# Designing an antibody Fv against a CENP-V/GFA domain-containing protein

Our target is a CENP-V/GFA domain-containing protein: MIKGQCLCGAIQYEYLGEIEQSILCYCQHCKLAQGSVAGWNSPLDQSKFRIVQGIKYLKEYFHTEHKARVFCMECASPIYSYRKDLAGVIRLRLGTVTEGSIPAPTEEFFTEQKPDFLDIKK

Our starting Fv, numbered sequentially along each chain: VH: QVQLVQSGAEVKKPGSSVKVSCKASGYNFSRQAIHWVRQAPGQGLEWMGEILPGYGKTDYNQRFKGRVTITADESTSTAYMELSSLRSEDTAVYYCARNGGSPYPGLDIWGQGTLVTVSS VL: DIVMTQTPLSLSVTPGQPASISCRSSQSIKAILGQTFLHWYLQKPGQSPQLLIYEVSNRASGVPDRFSGSGSGTDFTLKISRVEAEDVGVYYCMQMFSSPYTFGQGTKLEIK

Backbone model:
Amino acid sequence: MIKGQCLCGAIQYEYLGEIEQSILCYCQHCKLAQGSVAGWNSPLDQSKFRIVQGIKYLKEYFHTEHKARVFCMECASPIYSYRKDLAGVIRLRLGTVTEGSIPAPTEEFFTEQKPDFLDIKK
Amino acid sequence: QVQLVQSGAEVKKPGSSVKVSCKASGYNFSRQAIHWVRQAPGQGLEWMGEILPGYGKTDYNQRFKGRVTITADESTSTAYMELSSLRSEDTAVYYCARNGGSPYPGLDIWGQGTLVTVSS
Amino acid sequence: DIVMTQTPLSLSVTPGQPASISCRSSQSIKAILGQTFLHWYLQKPGQSPQLLIYEVSNRASGVPDRFSGSGSGTDFTLKISRVEAEDVGVYYCMQMFSSPYTFGQGTKLEIK
């Protein structure tokens, strides 16, 4: 079982499964939406995902007609995204996970937009 | 055992304030919201507001905004509800209840209730 | 505010017979991801409310299987398949989807 929350704790969620894919996305939209070098997400079975506290604090931003980014309206933590035209799947922001196992990244997207410093070895 | 134990009954005059306590035990007080619900004599249930103790985050029913203050003390695992400028229509039983979170969303554990009587 | 409307407000039932209570919300209380934040409580005489059913149809711990919930969208039903003397009290539905959280008016169940 996976558990997570937003920064302020008002939103708390559970996933009744395992994280099987760990995805880094370097596209500009992910960087802008999350204020980070990449988006870190996993596609999850929506039927196993549930909000256990704070549903009233979830806010949706529709980036396009079909794609929503969902975040805490109080502290701005991004929680997940989904597409209206792809039923049954949400993409969880893995940085919000507080309990459970997350595998090392298994896939990378838009690697031509990956910052050079992420490959620097010591 | 999960329990919420409230302070005892109070009799108050109009215009005064009351502060009801709710002591929690048997679970992680900081992570699960405490809600306050009142019930006037012969009436239904009315949600007043809530607090998430670990972060101090509150939400109030606008009907009570300006008169209700909900606080929590993590060191004693105690939540408080203070209602000011009391009126006779504030005579009610006041309950605290926890948000069940996992595994049971909803108000799964309730305090015993505190009768507040407002009379001149 | 989401208004929760219960019917009937009172019912009297012979022991062993079924009972059914309806709850209607003034707007949908279903989240985009499919969770419906509709809960049922029983307040026995002289007691605090107790959780019976959470998220439409799931029984809380210790609740007998003669209690069941169903519904979707804005229309919800609590059923008791065989009423027992211990089931007397006032039943409330509650939405925990949107602030302020609101209860139905209550349905008083009595034994004939």

Every structure and outcome here is computed, and none has been confirmed by experiment.

## The light chain beside target Tyr82

We begin with light-chain Ile32Glu, which is predicted to bind the target more tightly. Both side chains rest against target Tyr82, but glutamate also brings its negative charge near target Glu60, which should be unfavorable. Elsewhere, light-chain Tyr101 gains a hydrogen bond to target Lys56. That may help, though the local contacts don't explain the gain. This design becomes the running best.

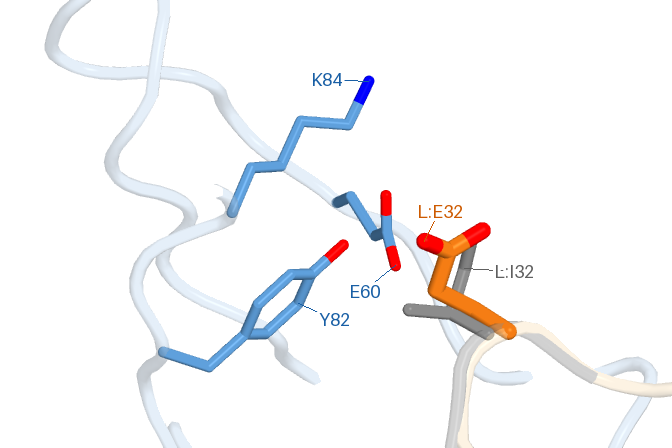
Light-chain Ile32Glu, with the old side chain in gray, the new one in orange, and target Glu60, Tyr82 and Lys84 in blue. Throughout, dashed lines are the polar contacts of just the one model drawn; the text goes by what most predictions agree on, which may be fewer bonds.

## The heavy-chain loops around target Cys8 and Gln53

Heavy-chain Pro105Val is expected to leave affinity about where it is. Proline only grazes target Arg50 and Val52, and valine does much the same while also brushing Ile51. Neither nonpolar side chain engages the target much, and we keep proline.

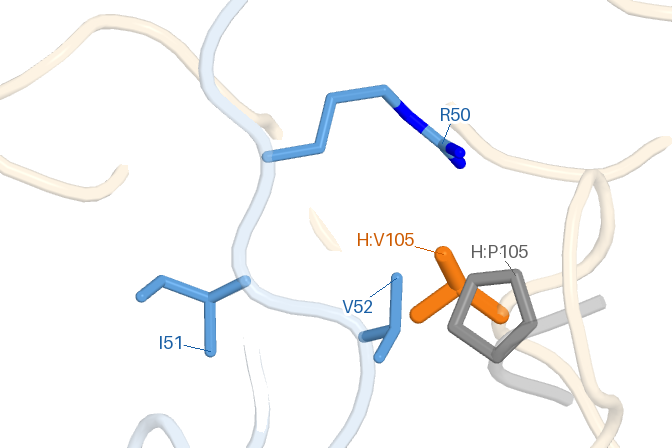
Heavy-chain Pro105Val beside target Arg50, Ile51 and Val52.

Now take heavy-chain Tyr55Glu: predicted binding stays put. Tyrosine lies against target Cys8 and Gly9, while glutamate retains only the Cys8 contact. The ring's extra coverage of this loop seems to count for little. The running best is unchanged.

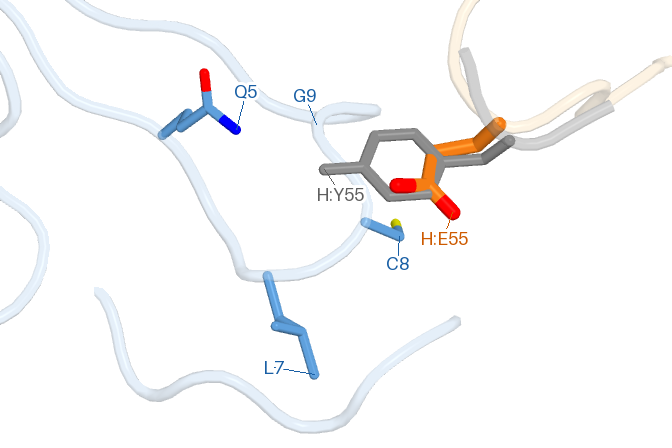
Heavy-chain Tyr55Glu with target Gln5, Leu7, Cys8 and Gly9.

The heavy-chain Asn99Gly design roughly maintains its modelled affinity. We lose asparagine's hydrogen bond and packing with target Gln53, but heavy-chain Gly101 gains a backbone-to-backbone hydrogen bond with target Val52. Perhaps one offsets the other. We don't carry this swap forward.

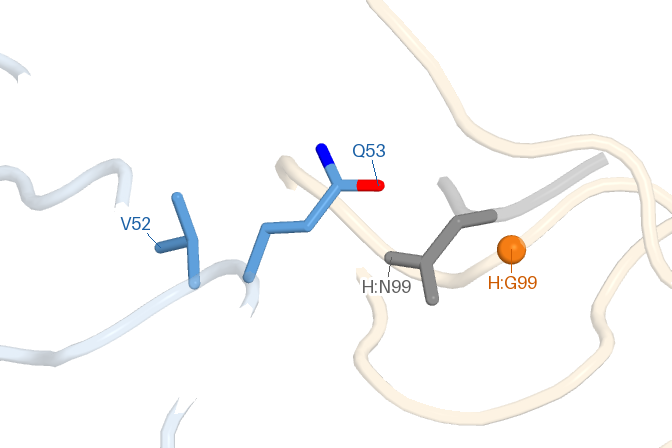
Heavy-chain Asn99Gly next to target Val52 and Gln53.

Heavy-chain Ala33Phe is computed to stabilize the complex. Alanine offers a backbone hydrogen bond to target Gln53; phenylalanine gives that up and settles against target Ala10, Gln53 and Tyr57. Heavy-chain Glu50 also gains a hydrogen bond to target Tyr57, although heavy-chain Tyr55, Lys57 and Asp59 each lose some packing. The ring probably fills space that a methyl group cannot reach. This is our new running best.

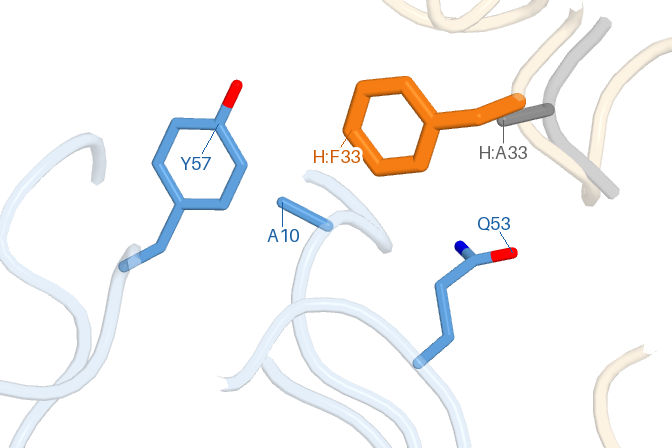
Heavy-chain Ala33Phe among target Ala10, Gln53 and Tyr57.

## CDR-L1 and CDR-H2

What about heavy-chain Phe33Leu and Lys57Met, together with light-chain Leu33Phe and Gln35Tyr? This design is predicted to bind far more loosely. On the heavy chain, leucine loses the ring's contacts with target Ala10 and Tyr57, and methionine cannot keep the salt bridge to target Glu74.

On the light chain, Phe33 trades target Phe49 for Tyr82. Light-chain Tyr35 hydrogen-bonds to the target backbone at Gln46 and Phe49 instead of Ile51, and light-chain Ala31 and Phe97 come away from target Ile55. We can't assign the loss to any one swap, and we keep none.

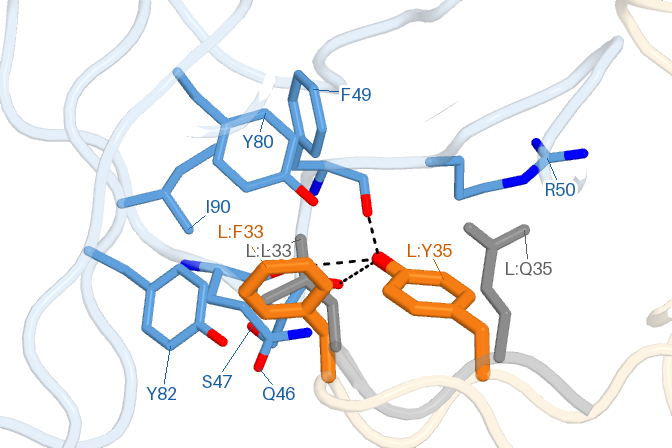
Light-chain Leu33Phe and Gln35Tyr with target Gln46, Phe49, Arg50, Tyr80, Tyr82 and Ile90.

Light-chain Ala31Ser is expected to leave affinity essentially intact. Both small side chains sit against target Ile55, and the hydroxyl finds no new target partner. Other contacts shift, including the loss of heavy-chain Pro103's backbone hydrogen bond to target Arg50, with little net effect. The running best stands.

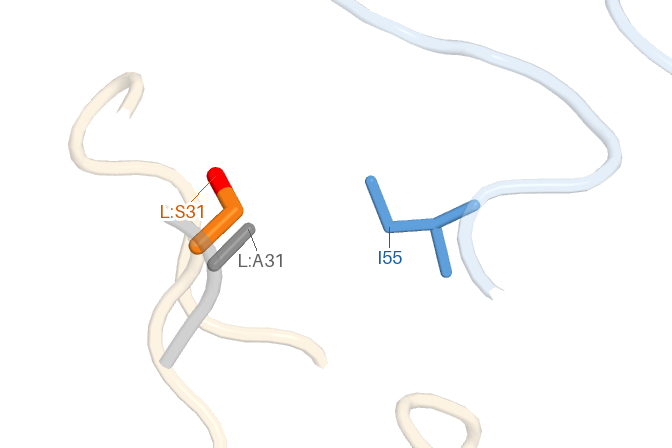
Light-chain Ala31Ser beside target Ile55.

With heavy-chain Leu52His, predicted binding goes down. Leucine covers target Gly9 and Ala10. Histidine stays on Gly9 and hydrogen-bonds to its backbone, but lets go of Ala10. I infer that an aliphatic side chain suits this loop better than a polar ring, so we keep leucine.

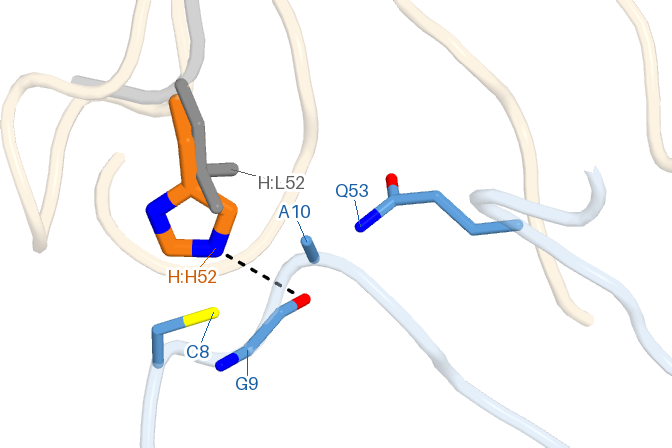
Heavy-chain Leu52His with target Cys8, Gly9, Ala10 and Gln53.

## Around target Ile55, Lys56 and Glu74

The design combining heavy-chain Lys57Asp with light-chain Leu33His, Ser99Gln and Tyr101Gln has lower modelled affinity. Aspartate replaces the salt bridge to target Glu74 with a pairing of like charges. Histidine picks up target Ile51 but loses leucine's hydrophobic contacts with Tyr80 and Ile90. At target Lys56, light-chain Gln99 adds a hydrogen bond, while light-chain Gln101 hardly reaches it. Repulsion and lost packing could both contribute. All four swaps are dropped.

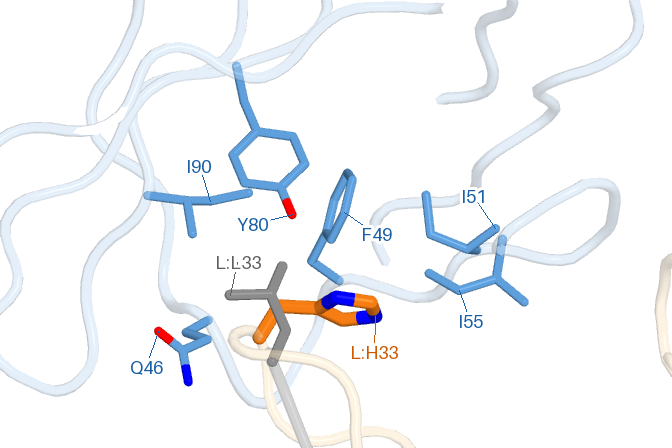
Light-chain Leu33His among target Gln46, Phe49, Ile51, Ile55, Tyr80 and Ile90.

Heavy-chain Tyr55Asn and Lys57Asn, joined by light-chain Ala31Tyr and Phe97Ser, are computed to destabilize the complex. Heavy-chain Asn55 only skims target Cys8, and heavy-chain Asn57 offers target Glu74 a hydrogen bond in place of a salt bridge. Light-chain Tyr31 adds contact with target Leu58 and a hydrogen bond to Tyr80, but light-chain Ser97 gives up most of the packing against target Ile55. The gains apparently don't cover the losses, and we stay with the running best.

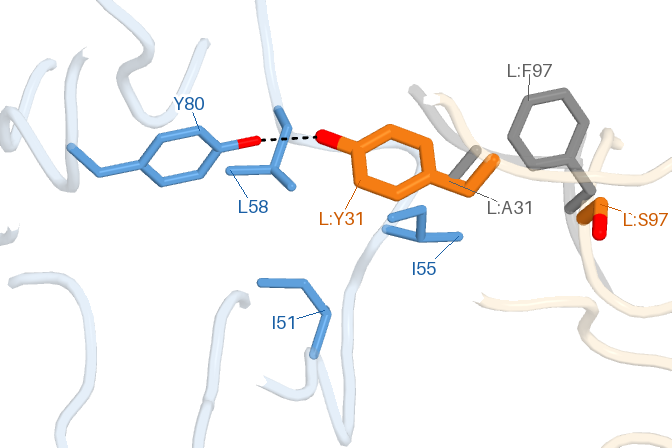
Light-chain Ala31Tyr and Phe97Ser with target Ile51, Ile55, Leu58 and Tyr80.

As for light-chain Ala31Met, it is predicted to bind much like the running best. Methionine keeps alanine's contact with target Ile55 and extends to Ile51. There seems to be room for a longer side chain here, with little reward for filling it. This swap isn't kept.

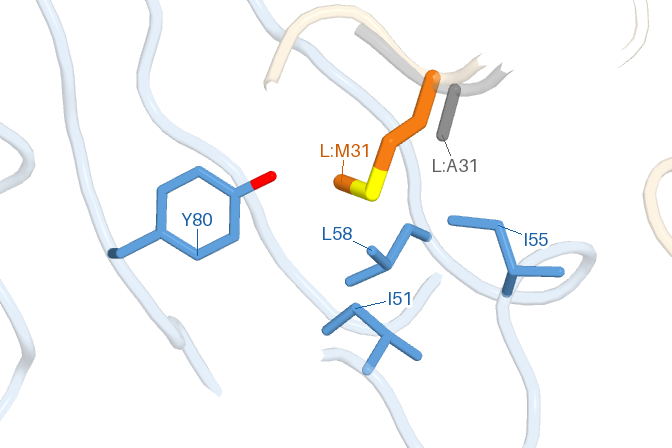
Light-chain Ala31Met near target Ile51, Ile55, Leu58 and Tyr80.

## The target's Gly9 loop and Ile51 strand

Heavy-chain Arg31Asn, Leu52Phe and Asp59Glu, plus light-chain Tyr101Glu, are expected to lower affinity. Asparagine keeps arginine's hydrogen bonding to target Gln12 but loses the bonds to Gln5 and Gln53. Phenylalanine covers target Gly9 and Ala10, as leucine does. Target Lys56 loses its salt bridge with heavy-chain position 59 and gains one with light-chain Glu101, in place of tyrosine's packing. We can't separate these effects, and the running best stays.

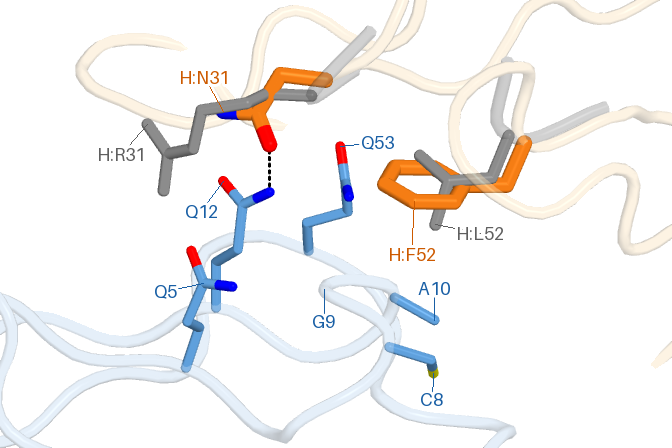
Heavy-chain Leu52Phe and Arg31Asn with target Gln5, Cys8, Gly9, Ala10, Gln12 and Gln53.

Consider light-chain Gln35Phe: predicted binding falls sharply. Glutamine lies along target Arg50 and Ile51 and hydrogen-bonds to the Ile51 backbone. Phenylalanine touches target Phe49, Ile51 and Ile55, but its ring cannot supply that bond, and light-chain Phe97 loses hold of target Ile55. We see both losses in the earlier design with tyrosine here, too. That suggests this strand needs a slim, precisely placed amide, so glutamine stays.

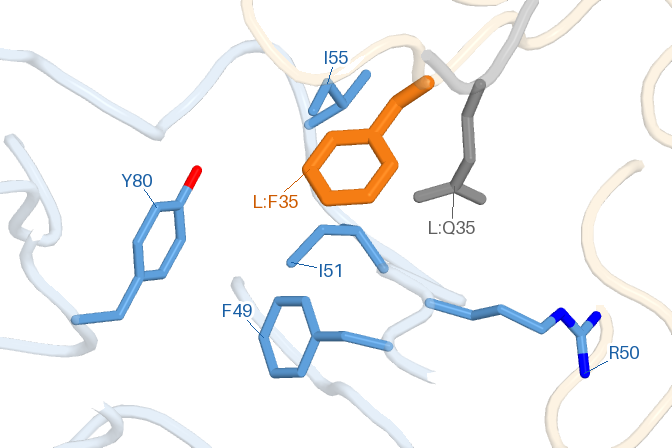
Light-chain Gln35Phe beside target Phe49, Arg50, Ile51, Ile55 and Tyr80.

The heavy-chain Leu52Tyr design's modelled affinity decreases. Tyrosine keeps leucine's contacts with target Gly9 and Ala10, adds Cys8, and hydrogen-bonds to the backbone of Cys8 and Gly9. Those contacts don't explain the drop. Taken with histidine, the result suggests that rings fit poorly here, and we retain leucine.

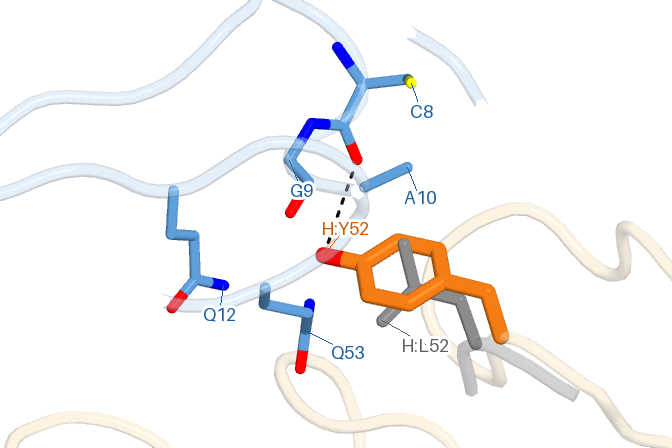
Heavy-chain Leu52Tyr with target Cys8, Gly9, Ala10, Gln12 and Gln53.

## Around target Tyr57 and Gln53

Heavy-chain Lys57Ile, Asn99Phe and Gly106Ala, together with light-chain Ala31Ser, are computed to stabilize the complex. Isoleucine gives up the salt bridge to target Glu74, yet stays against Tyr57 and Glu74 and adds Cys8. Phenylalanine presses on target Gln53, which asparagine only brushes in the running best. Heavy-chain Ala106, like glycine, makes no lasting target contact.

Light-chain Ser31 stays on target Ile55, and the backbone hydrogen bond to target Gln46 passes from light-chain Leu33 to Glu32. Since the serine swap is neutral alone, added heavy-chain packing is a plausible explanation, though no single swap can take the credit. All four join the running best.

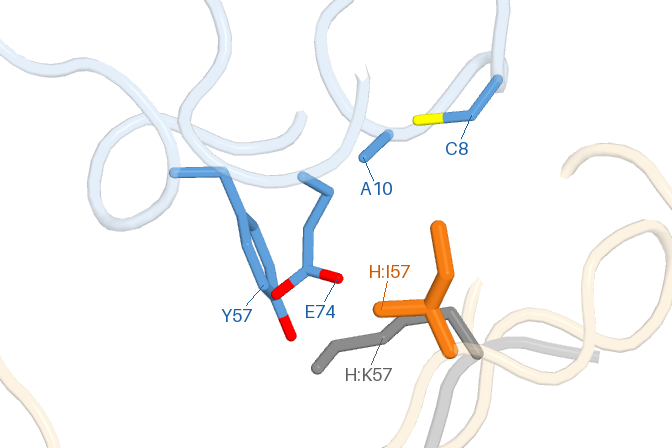
Heavy-chain Lys57Ile among target Cys8, Ala10, Tyr57 and Glu74.

## The whole interface

That design is our overall best, carrying heavy-chain Ala33Phe, Lys57Ile, Asn99Phe and Gly106Ala, and light-chain Ala31Ser and Ile32Glu. Its predicted binding is far better than the starting Fv's, and its interface is modelled with confidence.

Here is its sequence: VH: QVQLVQSGAEVKKPGSSVKVSCKASGYNFSRQFIHWVRQAPGQGLEWMGEILPGYGITDYNQRFKGRVTITADESTSTAYMELSSLRSEDTAVYYCARFGGSPYPALDIWGQGTLVTVSS VL: DIVMTQTPLSLSVTPGQPASISCRSSQSIKSELGQTFLHWYLQKPGQSPQLLIYEVSNRASGVPDRFSGSGSGTDFTLKISRVEAEDVGVYYCMQMFSSPYTFGQGTKLEIK

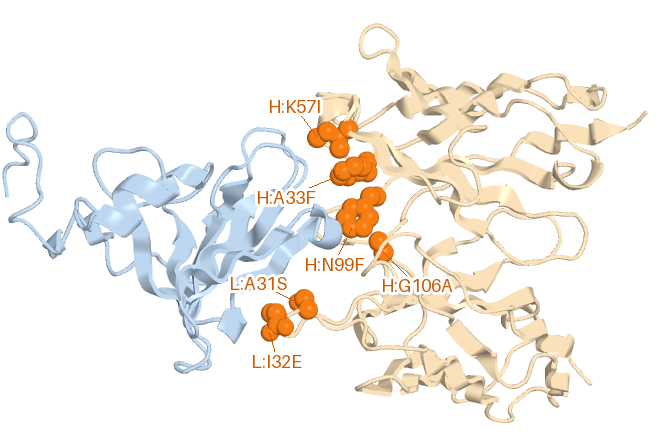
The whole final complex, with the target in pale blue, the binder in pale orange, and side chains that differ from the start as orange spheres.

So what does this target want? On the heavy chain, the predictions favor phenylalanine at position 33, against target Ala10, Gln53 and Tyr57, and leucine at 52, over target Gly9 and Ala10. Hydrophobic side chains at heavy-chain 57 and 99 are favored as part of a combination. Around them, heavy-chain Arg31 supplies hydrogen bonds, and the acidic heavy-chain Glu50 and Asp59 pair with target Lys56, though none of these is tested alone.

On the light chain, the predictions favor glutamine at 35, bonded to the target's Ile51 backbone, and glutamate at 32, for less obvious reasons. The best design also keeps light-chain Leu33 against target Phe49 and Tyr80, and aromatic rings at light-chain 37, 97 and 101 against target Ile55 and Lys56. Light-chain 31 and heavy-chain 55 and 105 tolerate the single swaps tried.

Above all, the predictions argue against an aromatic ring at light-chain 35. They also disfavor rings at heavy-chain 52 and, less certainly, an acid facing target Glu74.